# Mutating an antibody Fv against MecI

An aspartate near the N-terminus of the methicillin resistance regulatory protein MecI faces both chains of the antibody Fv studied here. Around it lie helical surfaces and a proline-rich loop. Every structure and binding outcome below is computed, not measured.

Target sequence: MKLTDAEEQLMEMIWDRDRVFMKDLIESYPDPKPATTTIATLLKRMQNKGFVGYELMGNSRQYFPLVKKSAYFSKQVKGLINNFFGSSAMQFASFFTKETDLSAKELEELKK

Starting Fv: VH: EVTLKESGPALVKPTQTLTLTCTFSGFSLSTSFIGVGWIRQPPGKALEWLANISNTFPNRYNPSLKNRLTISKDTSKNQVVLTMTNMDPVDTATYYCARVQPAYGMVWGQGTMVTVSS VL: DIQMTQSPSSLSASVGDRVTITCLASEDITNFLAWYQQKPGKAPKLLIYAADKLESGVPSRFSGSGSGTDYTLTISSLQPEDFATYYCQQSLDRPYTFGGGTKVEIK

Folding the sequences together gives this model.
């Protein structure tokens, strides 16, 4: 499953905190803050996609990631390679090195 | 107050590469989730999103143009650069940069007209 | 890609009229919708974001509504300075896409 850009923004805030309440998520946004209903809708979509879970802490939900950040971005890179470079990691590395001006050493660091 | 200003050539010949610079103030790319985007508008036609850049997310490109676009930034100078290769007369448009962030609207620069002709 | 269908493509109205512009998304965009006003030779100006949030400095006669796939911009009492082209834009996911525009003309 893939997150939308709006969902990725929210997911980044969840990954950064590991366990977090709605209030804290809203406060992570720059001003003006999003409406509670907007964030609730995004969280529901992310739950349905299997990215986020929650635990009830009294009347409040404490959210946490169900998918590690590293696992998500590894899938995204693999998907890019498959869709645009014919599943060729070598063609991707050539494109990525050319487009991002990374050294061979820096690229080897990213593979790890 | 957020302001953005586009600069670059007004005239480009077919096949040449267009380079546009966005200089902005009133915000910084060091702020999480804040970015700069590029949008174009051919005369009398609809708006078309081109690319986004931020410190938070990977560069994002319109898939219909991704082989032609490169976006880069200099956070300390409050500048973003768009490069578009192999220009064609159909690429004649006003090019805008804008402050972007997910879930919010765009705040636009004044735009710069780029004409592609021999 | 999320397609944005805007209607009408143009309309004629008089000062004081209530004007309604509709934007349909090809999928649920969960209120991630912005409205812009553009006058000839000028950049678009943000009016509404998040479907119904009024941008600072925008007159209160502008309002946004809707949910899911169906969104509406309303001008409660059209003023001479409101004759412009209006665009909707989804901000949920890339490629960020715009409606085709609605030109509001003086009758």

Binder residues carry H: or L: for the heavy or light chain, and target residues have no prefix. Numbering is sequential along each chain.

## L:T30N

What happens when asparagine replaces this CDR-L1 threonine?

Prediction: Computed binding goes up sharply. The threonine rests against T41 and R45, whereas asparagine keeps the T41 contact and hydrogen-bonds to the T38 backbone, probably because its amide reaches farther. L:D28 also gains a salt bridge to R45, and H:Y104 a hydrogen bond to the P30 backbone. The mutation is carried forward.

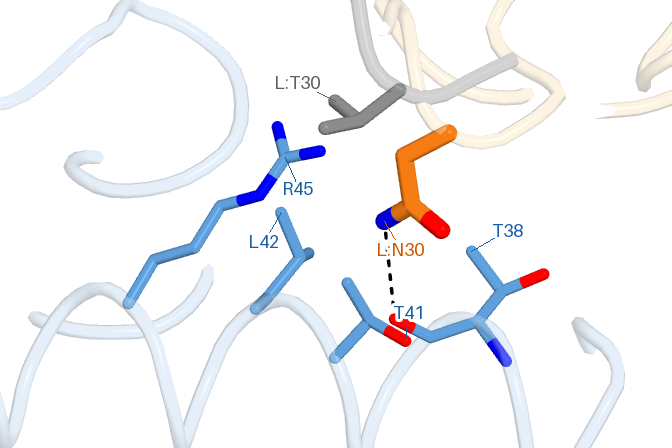
L:T30N beside T38, T41, L42 and R45, with the old side chain gray, the new one orange and target residues blue. The close-ups each come from a single predicted structure, whose polar contacts are dashed; the discussion ignores those that don't recur across predictions.

## L:N31R

How does arginine fare at the next CDR-L1 position?

Prediction: It is expected to hurt and is not kept. Neither side chain touches the target consistently, so the contacts do not explain the loss.

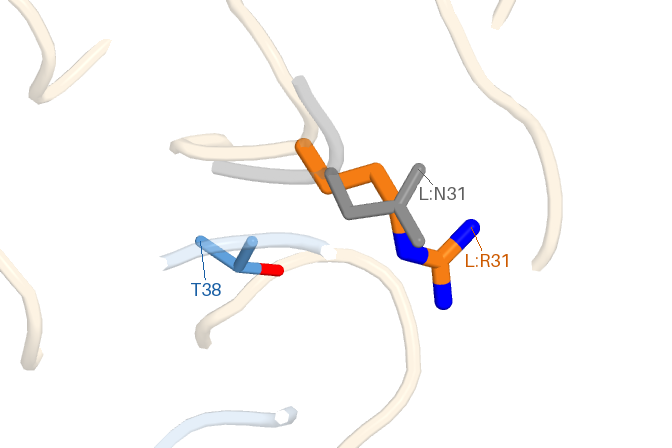
L:N31R shown with T38.

## L:Y49R

What if a framework tyrosine becomes arginine?

Prediction: Predicted binding is essentially unchanged. Both side chains lie against P32, suggesting that this contact needs no aromatic ring. The tyrosine stays.

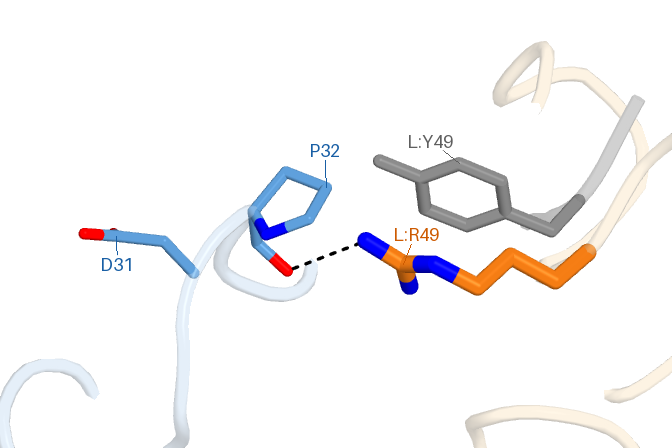
L:Y49R shown with D31 and P32.

## L:D28Y

What follows from swapping the CDR-L1 aspartate for tyrosine?

Prediction: Predicted binding is much weaker. The aspartate holds R45 through a salt bridge and a backbone hydrogen bond. The mutant cannot be placed reliably on the target, so blaming the lost charge pair is an inference. The aspartate is retained.

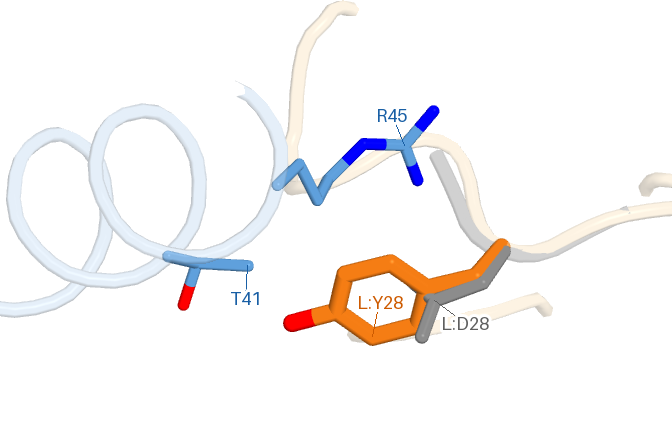
L:D28Y shown with T41 and R45.

## L:Y96R

What does arginine do in place of this CDR-L3 tyrosine?

Prediction: Computed binding drops steeply, and the mutant is set aside. The tyrosine touches D5 and hydrogen-bonds to it. Arginine could in principle pair with that aspartate, but no dependable pose emerges to show what it does.

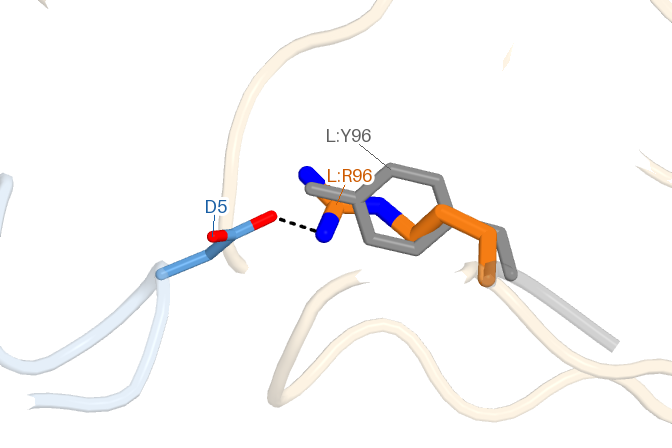
L:Y96R shown with D5.

## L:R94S

What if the CDR-L3 arginine shrinks to serine?

Prediction: Predicted binding is improved. Arginine forms a salt bridge with D5 but sits near the positive K2. Serine hydrogen-bonds to D5 through both backbone and side chain, plausibly satisfying the aspartate without that repulsion, although H:R60 now lies near K2. H:F33 gains a backbone hydrogen bond to Q9. This becomes the best design so far.

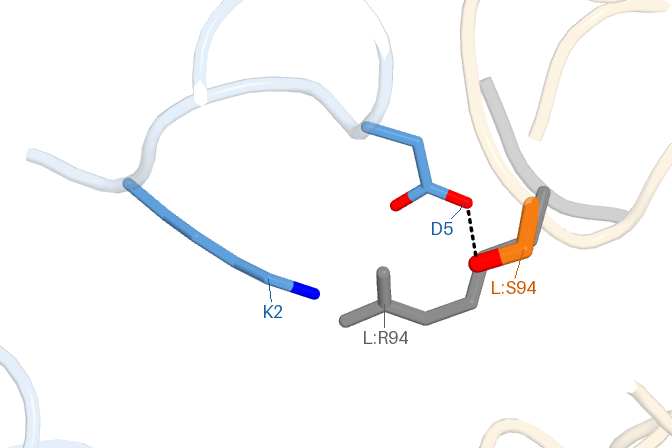
L:R94S shown with K2 and D5.

## H:T56V + H:P102T

How do valine in CDR-H2 and threonine in CDR-H3 fare together?

Prediction: The pair is expected to hurt badly and is dropped. Position H:56 trades a glancing contact with F73 for one with E12. H:T102 keeps the proline's contacts with A6 and Q9 and adds a hydrogen bond to Q9, but backbone hydrogen bonds from H:F33 to Q9 and L:D28 to R45 disappear. Losing proline's rigidity may matter, though neither mutation is tested alone.

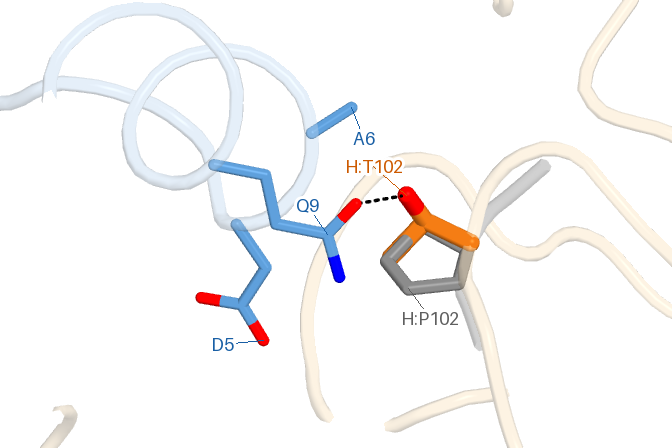
H:P102T shown with D5, A6 and Q9.

## H:P102G + L:S94L

What about glycine at that CDR-H3 position, with leucine in CDR-L3?

Prediction: Predicted binding is greatly reduced. Glycine loses A6 and only grazes Q9, while leucine touches D5 without serine's hydrogen bonds. The salt bridge from H:R60 to D5 also goes. A looser loop, a poorly satisfied aspartate or both could be responsible, and neither mutation is kept.

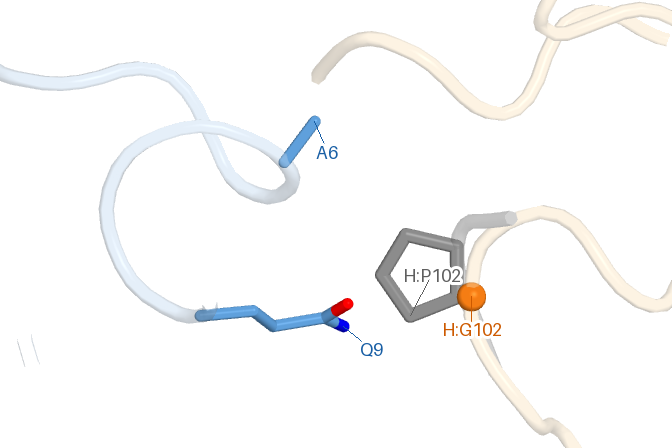
H:P102G shown with A6 and Q9.

## L:F32V

What happens when the CDR-L1 phenylalanine becomes valine?

Prediction: Computed binding goes down sharply. The ring spans A6, T38 and L42, whereas valine only brushes T38 and the binder shifts on the target. Valine seems too small to fill this patch between helices, and phenylalanine stays.

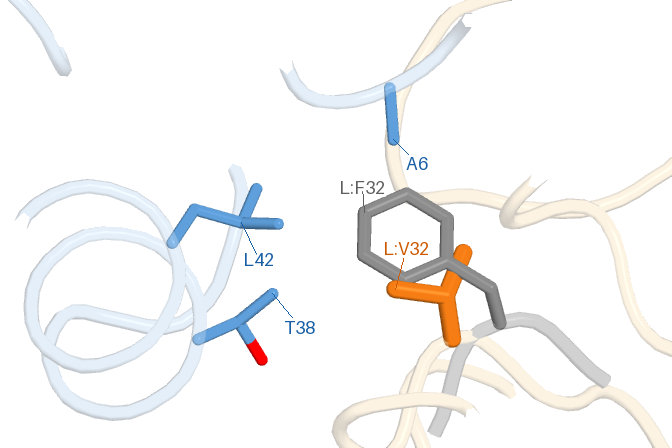
L:F32V shown with A6, T38 and L42.

## H:A103F + L:Y96H

What comes of pairing phenylalanine in CDR-H3 with histidine in CDR-L3?

Prediction: Predicted binding is stronger. The alanine makes no lasting contact, but H:F103 reaches P34 and T38. L:H96 keeps the hydrogen bond to D5 while giving up tyrosine's packing there. The added nonpolar contact is a plausible cause, though the two effects cannot be separated. Both mutations join the best design so far.

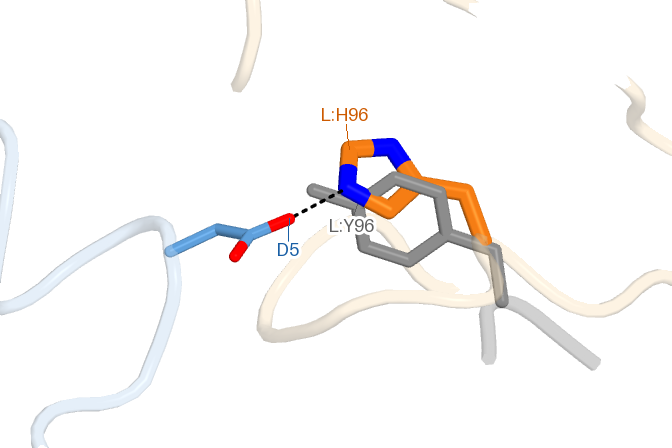
L:Y96H shown with D5.

## H:P58F

How does phenylalanine compare with proline in CDR-H2?

Prediction: Computed binding stays about level. Proline skims E8, while phenylalanine settles against F73, Q76 and V77. Meanwhile H:Y104 loses its hydrogen bonds to the P30 and P32 backbones, which may offset the gain. The mutation is not adopted.

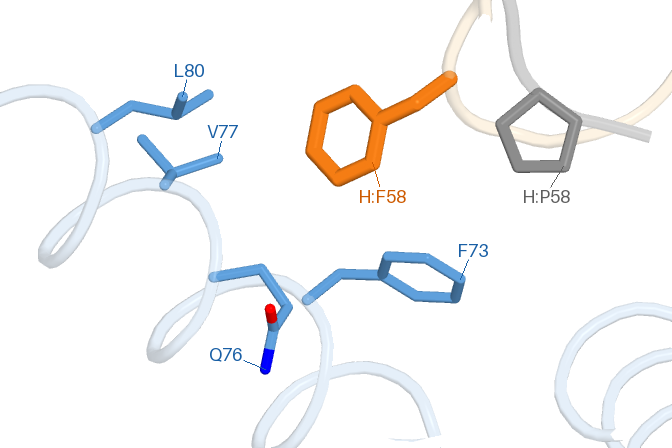
H:P58F shown with F73, Q76, V77 and L80, with the old binder overlaid on the new pose.

## L:L92T

What if this CDR-L3 leucine becomes threonine?

Prediction: Predicted binding is far weaker, so leucine remains. Both residues form main-chain hydrogen bonds with the backbones of D5 and A6, leaving no local explanation. Farther away, H:F33 loses Y29 and H:Y104 loses P30, hinting at an indirect effect on the fit.

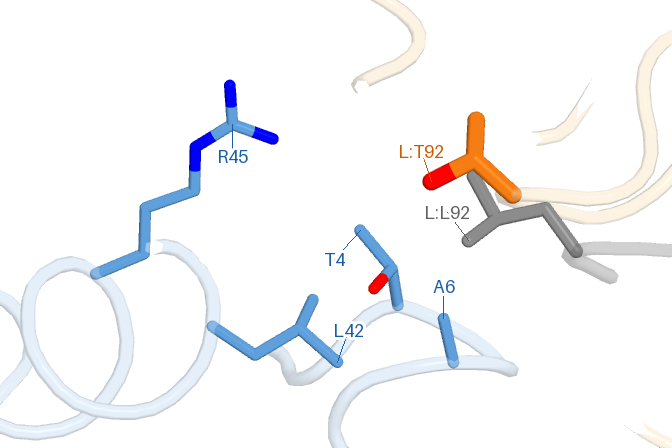
L:L92T shown with T4, A6, L42 and R45.

## L:D28E + L:D93E

What results from lengthening aspartates in CDR-L1 and CDR-L3 to glutamate?

Prediction: Computed binding falls a long way, and the pair is discarded. L:E28 loses the hold on R45 despite keeping its charge. L:E93 still touches T4 and no longer crowds the charge of D5, but loses the hydrogen bond to its backbone. Side-chain length appears to matter at one or both positions.

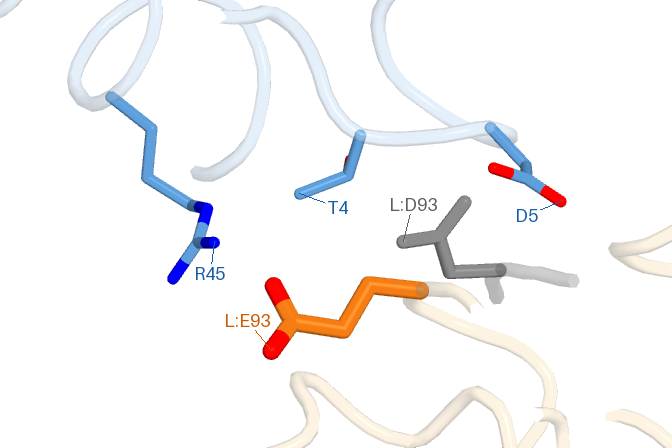
L:D93E shown with T4, D5 and R45.

## L:D28Q

How does glutamine alone fare at that CDR-L1 position?

Prediction: It is expected to hurt greatly and is not kept. The salt bridge and backbone hydrogen bond to R45 give way to a faint contact. Together with the tyrosine and glutamate mutants, this suggests a preference for a short, negative side chain.

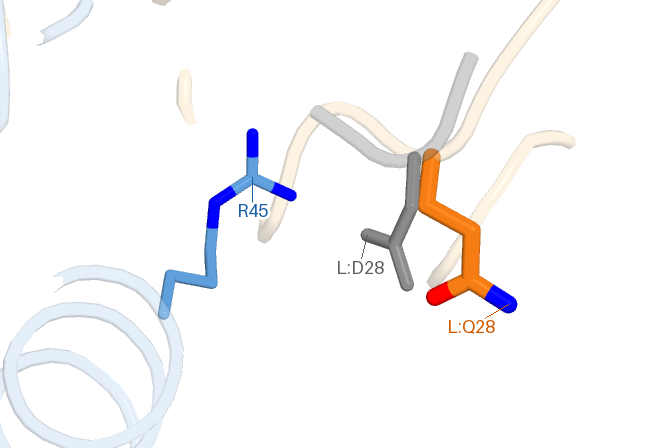
L:D28Q shown with R45.

## L:Y49F

What if the framework tyrosine loses its hydroxyl?

Prediction: Predicted binding is about the same. Phenylalanine meets P32 as tyrosine does, so the hydroxyl seems dispensable. The best design so far stands.

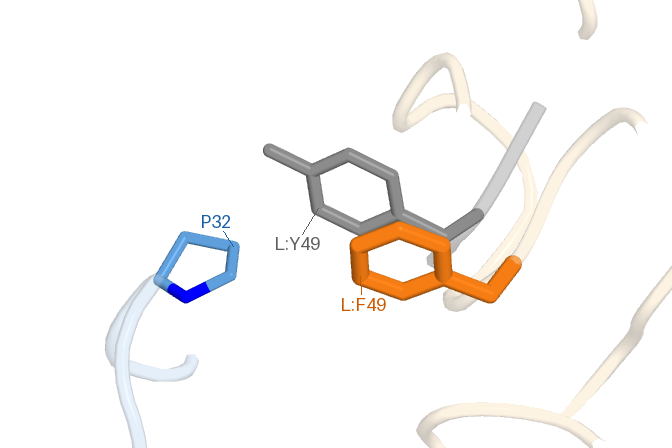
L:Y49F shown with P32.

## L:S94V

What does valine do in place of the CDR-L3 serine?

Prediction: Predicted binding is strongly reduced. Valine makes only marginal contact with K2 and D5 and loses serine's hydrogen bonds, while L:D93 loses its bond to the D5 backbone. As with leucine, a nonpolar group seems ill suited to this charged spot. Serine stays.

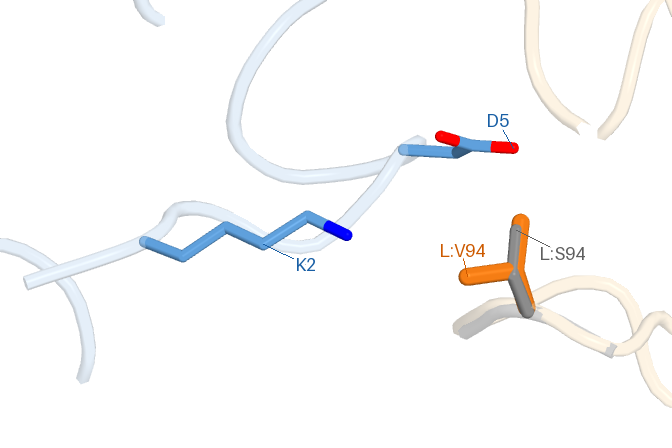
L:S94V shown with K2 and D5, with the old binder overlaid on the new pose.

## H:F57P + H:Y104Q

What happens when aromatic residues in CDR-H2 and CDR-H3 become proline and glutamine?

Prediction: Computed binding is roughly unchanged. Position H:57 swaps a slight contact with Q9 for one with E12. H:Q104 still touches P32 but loses tyrosine's hydrogen bonds to the loop. New contacts, H:I34 against P30 and H:Q101 bonding to the D31 backbone, may compensate. The pair is not carried forward.

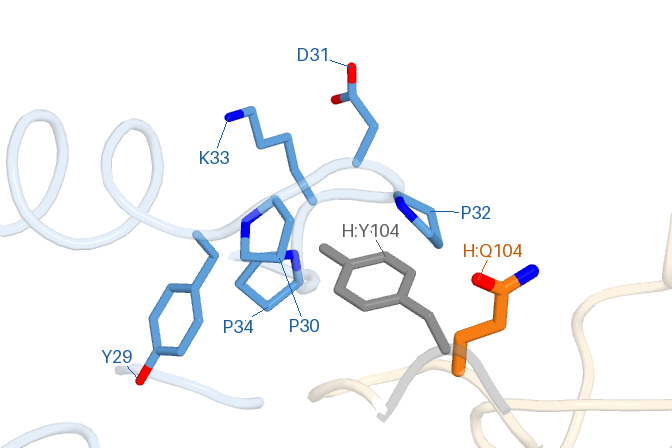
H:Y104Q shown with Y29, P30, D31, P32, K33 and P34.

## What does MecI want from a binder?

The best design overall carries L:T30N + L:R94S + H:A103F + L:Y96H. Its modelled interface is confident, and its predicted binding is much stronger than that of the start.

Final Fv: VH: EVTLKESGPALVKPTQTLTLTCTFSGFSLSTSFIGVGWIRQPPGKALEWLANISNTFPNRYNPSLKNRLTISKDTSKNQVVLTMTNMDPVDTATYYCARVQPFYGMVWGQGTMVTVSS VL: DIQMTQSPSSLSASVGDRVTITCLASEDINNFLAWYQQKPGKAPKLLIYAADKLESGVPSRFSGSGSGTDYTLTISSLQPEDFATYYCQQSLDSPHTFGGGTKVEIK

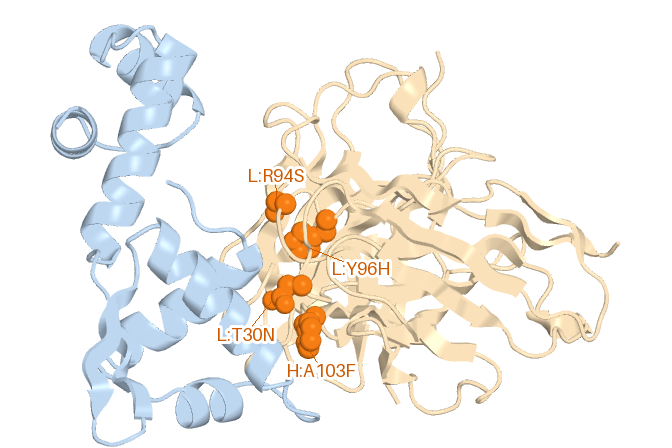
The final complex, with MecI pale blue, the binder pale orange and side chains that differ from the start as orange spheres.

The predictions favor polar partners around D5: a small hydroxyl side chain at L:94, a hydrogen-bonding ring at L:96 and a salt bridge from H:R60, supported by the bonds of L:L92 and L:D93 to the target backbone. Along the helix from T38 to R45, they favor aspartate at L:28, asparagine at L:30 and a large aromatic at L:32. The rings of H:F33, H:F103 and H:Y104 cover the proline-rich loop, where H:104 and L:49 appear more tolerant of change.

The predictions argue against replacing L:D28, shrinking L:F32, placing nonpolar side chains at L:94, and introducing threonine at L:92 or arginine at L:31 or L:96. They also favor keeping H:P102, although that evidence comes only from paired mutations.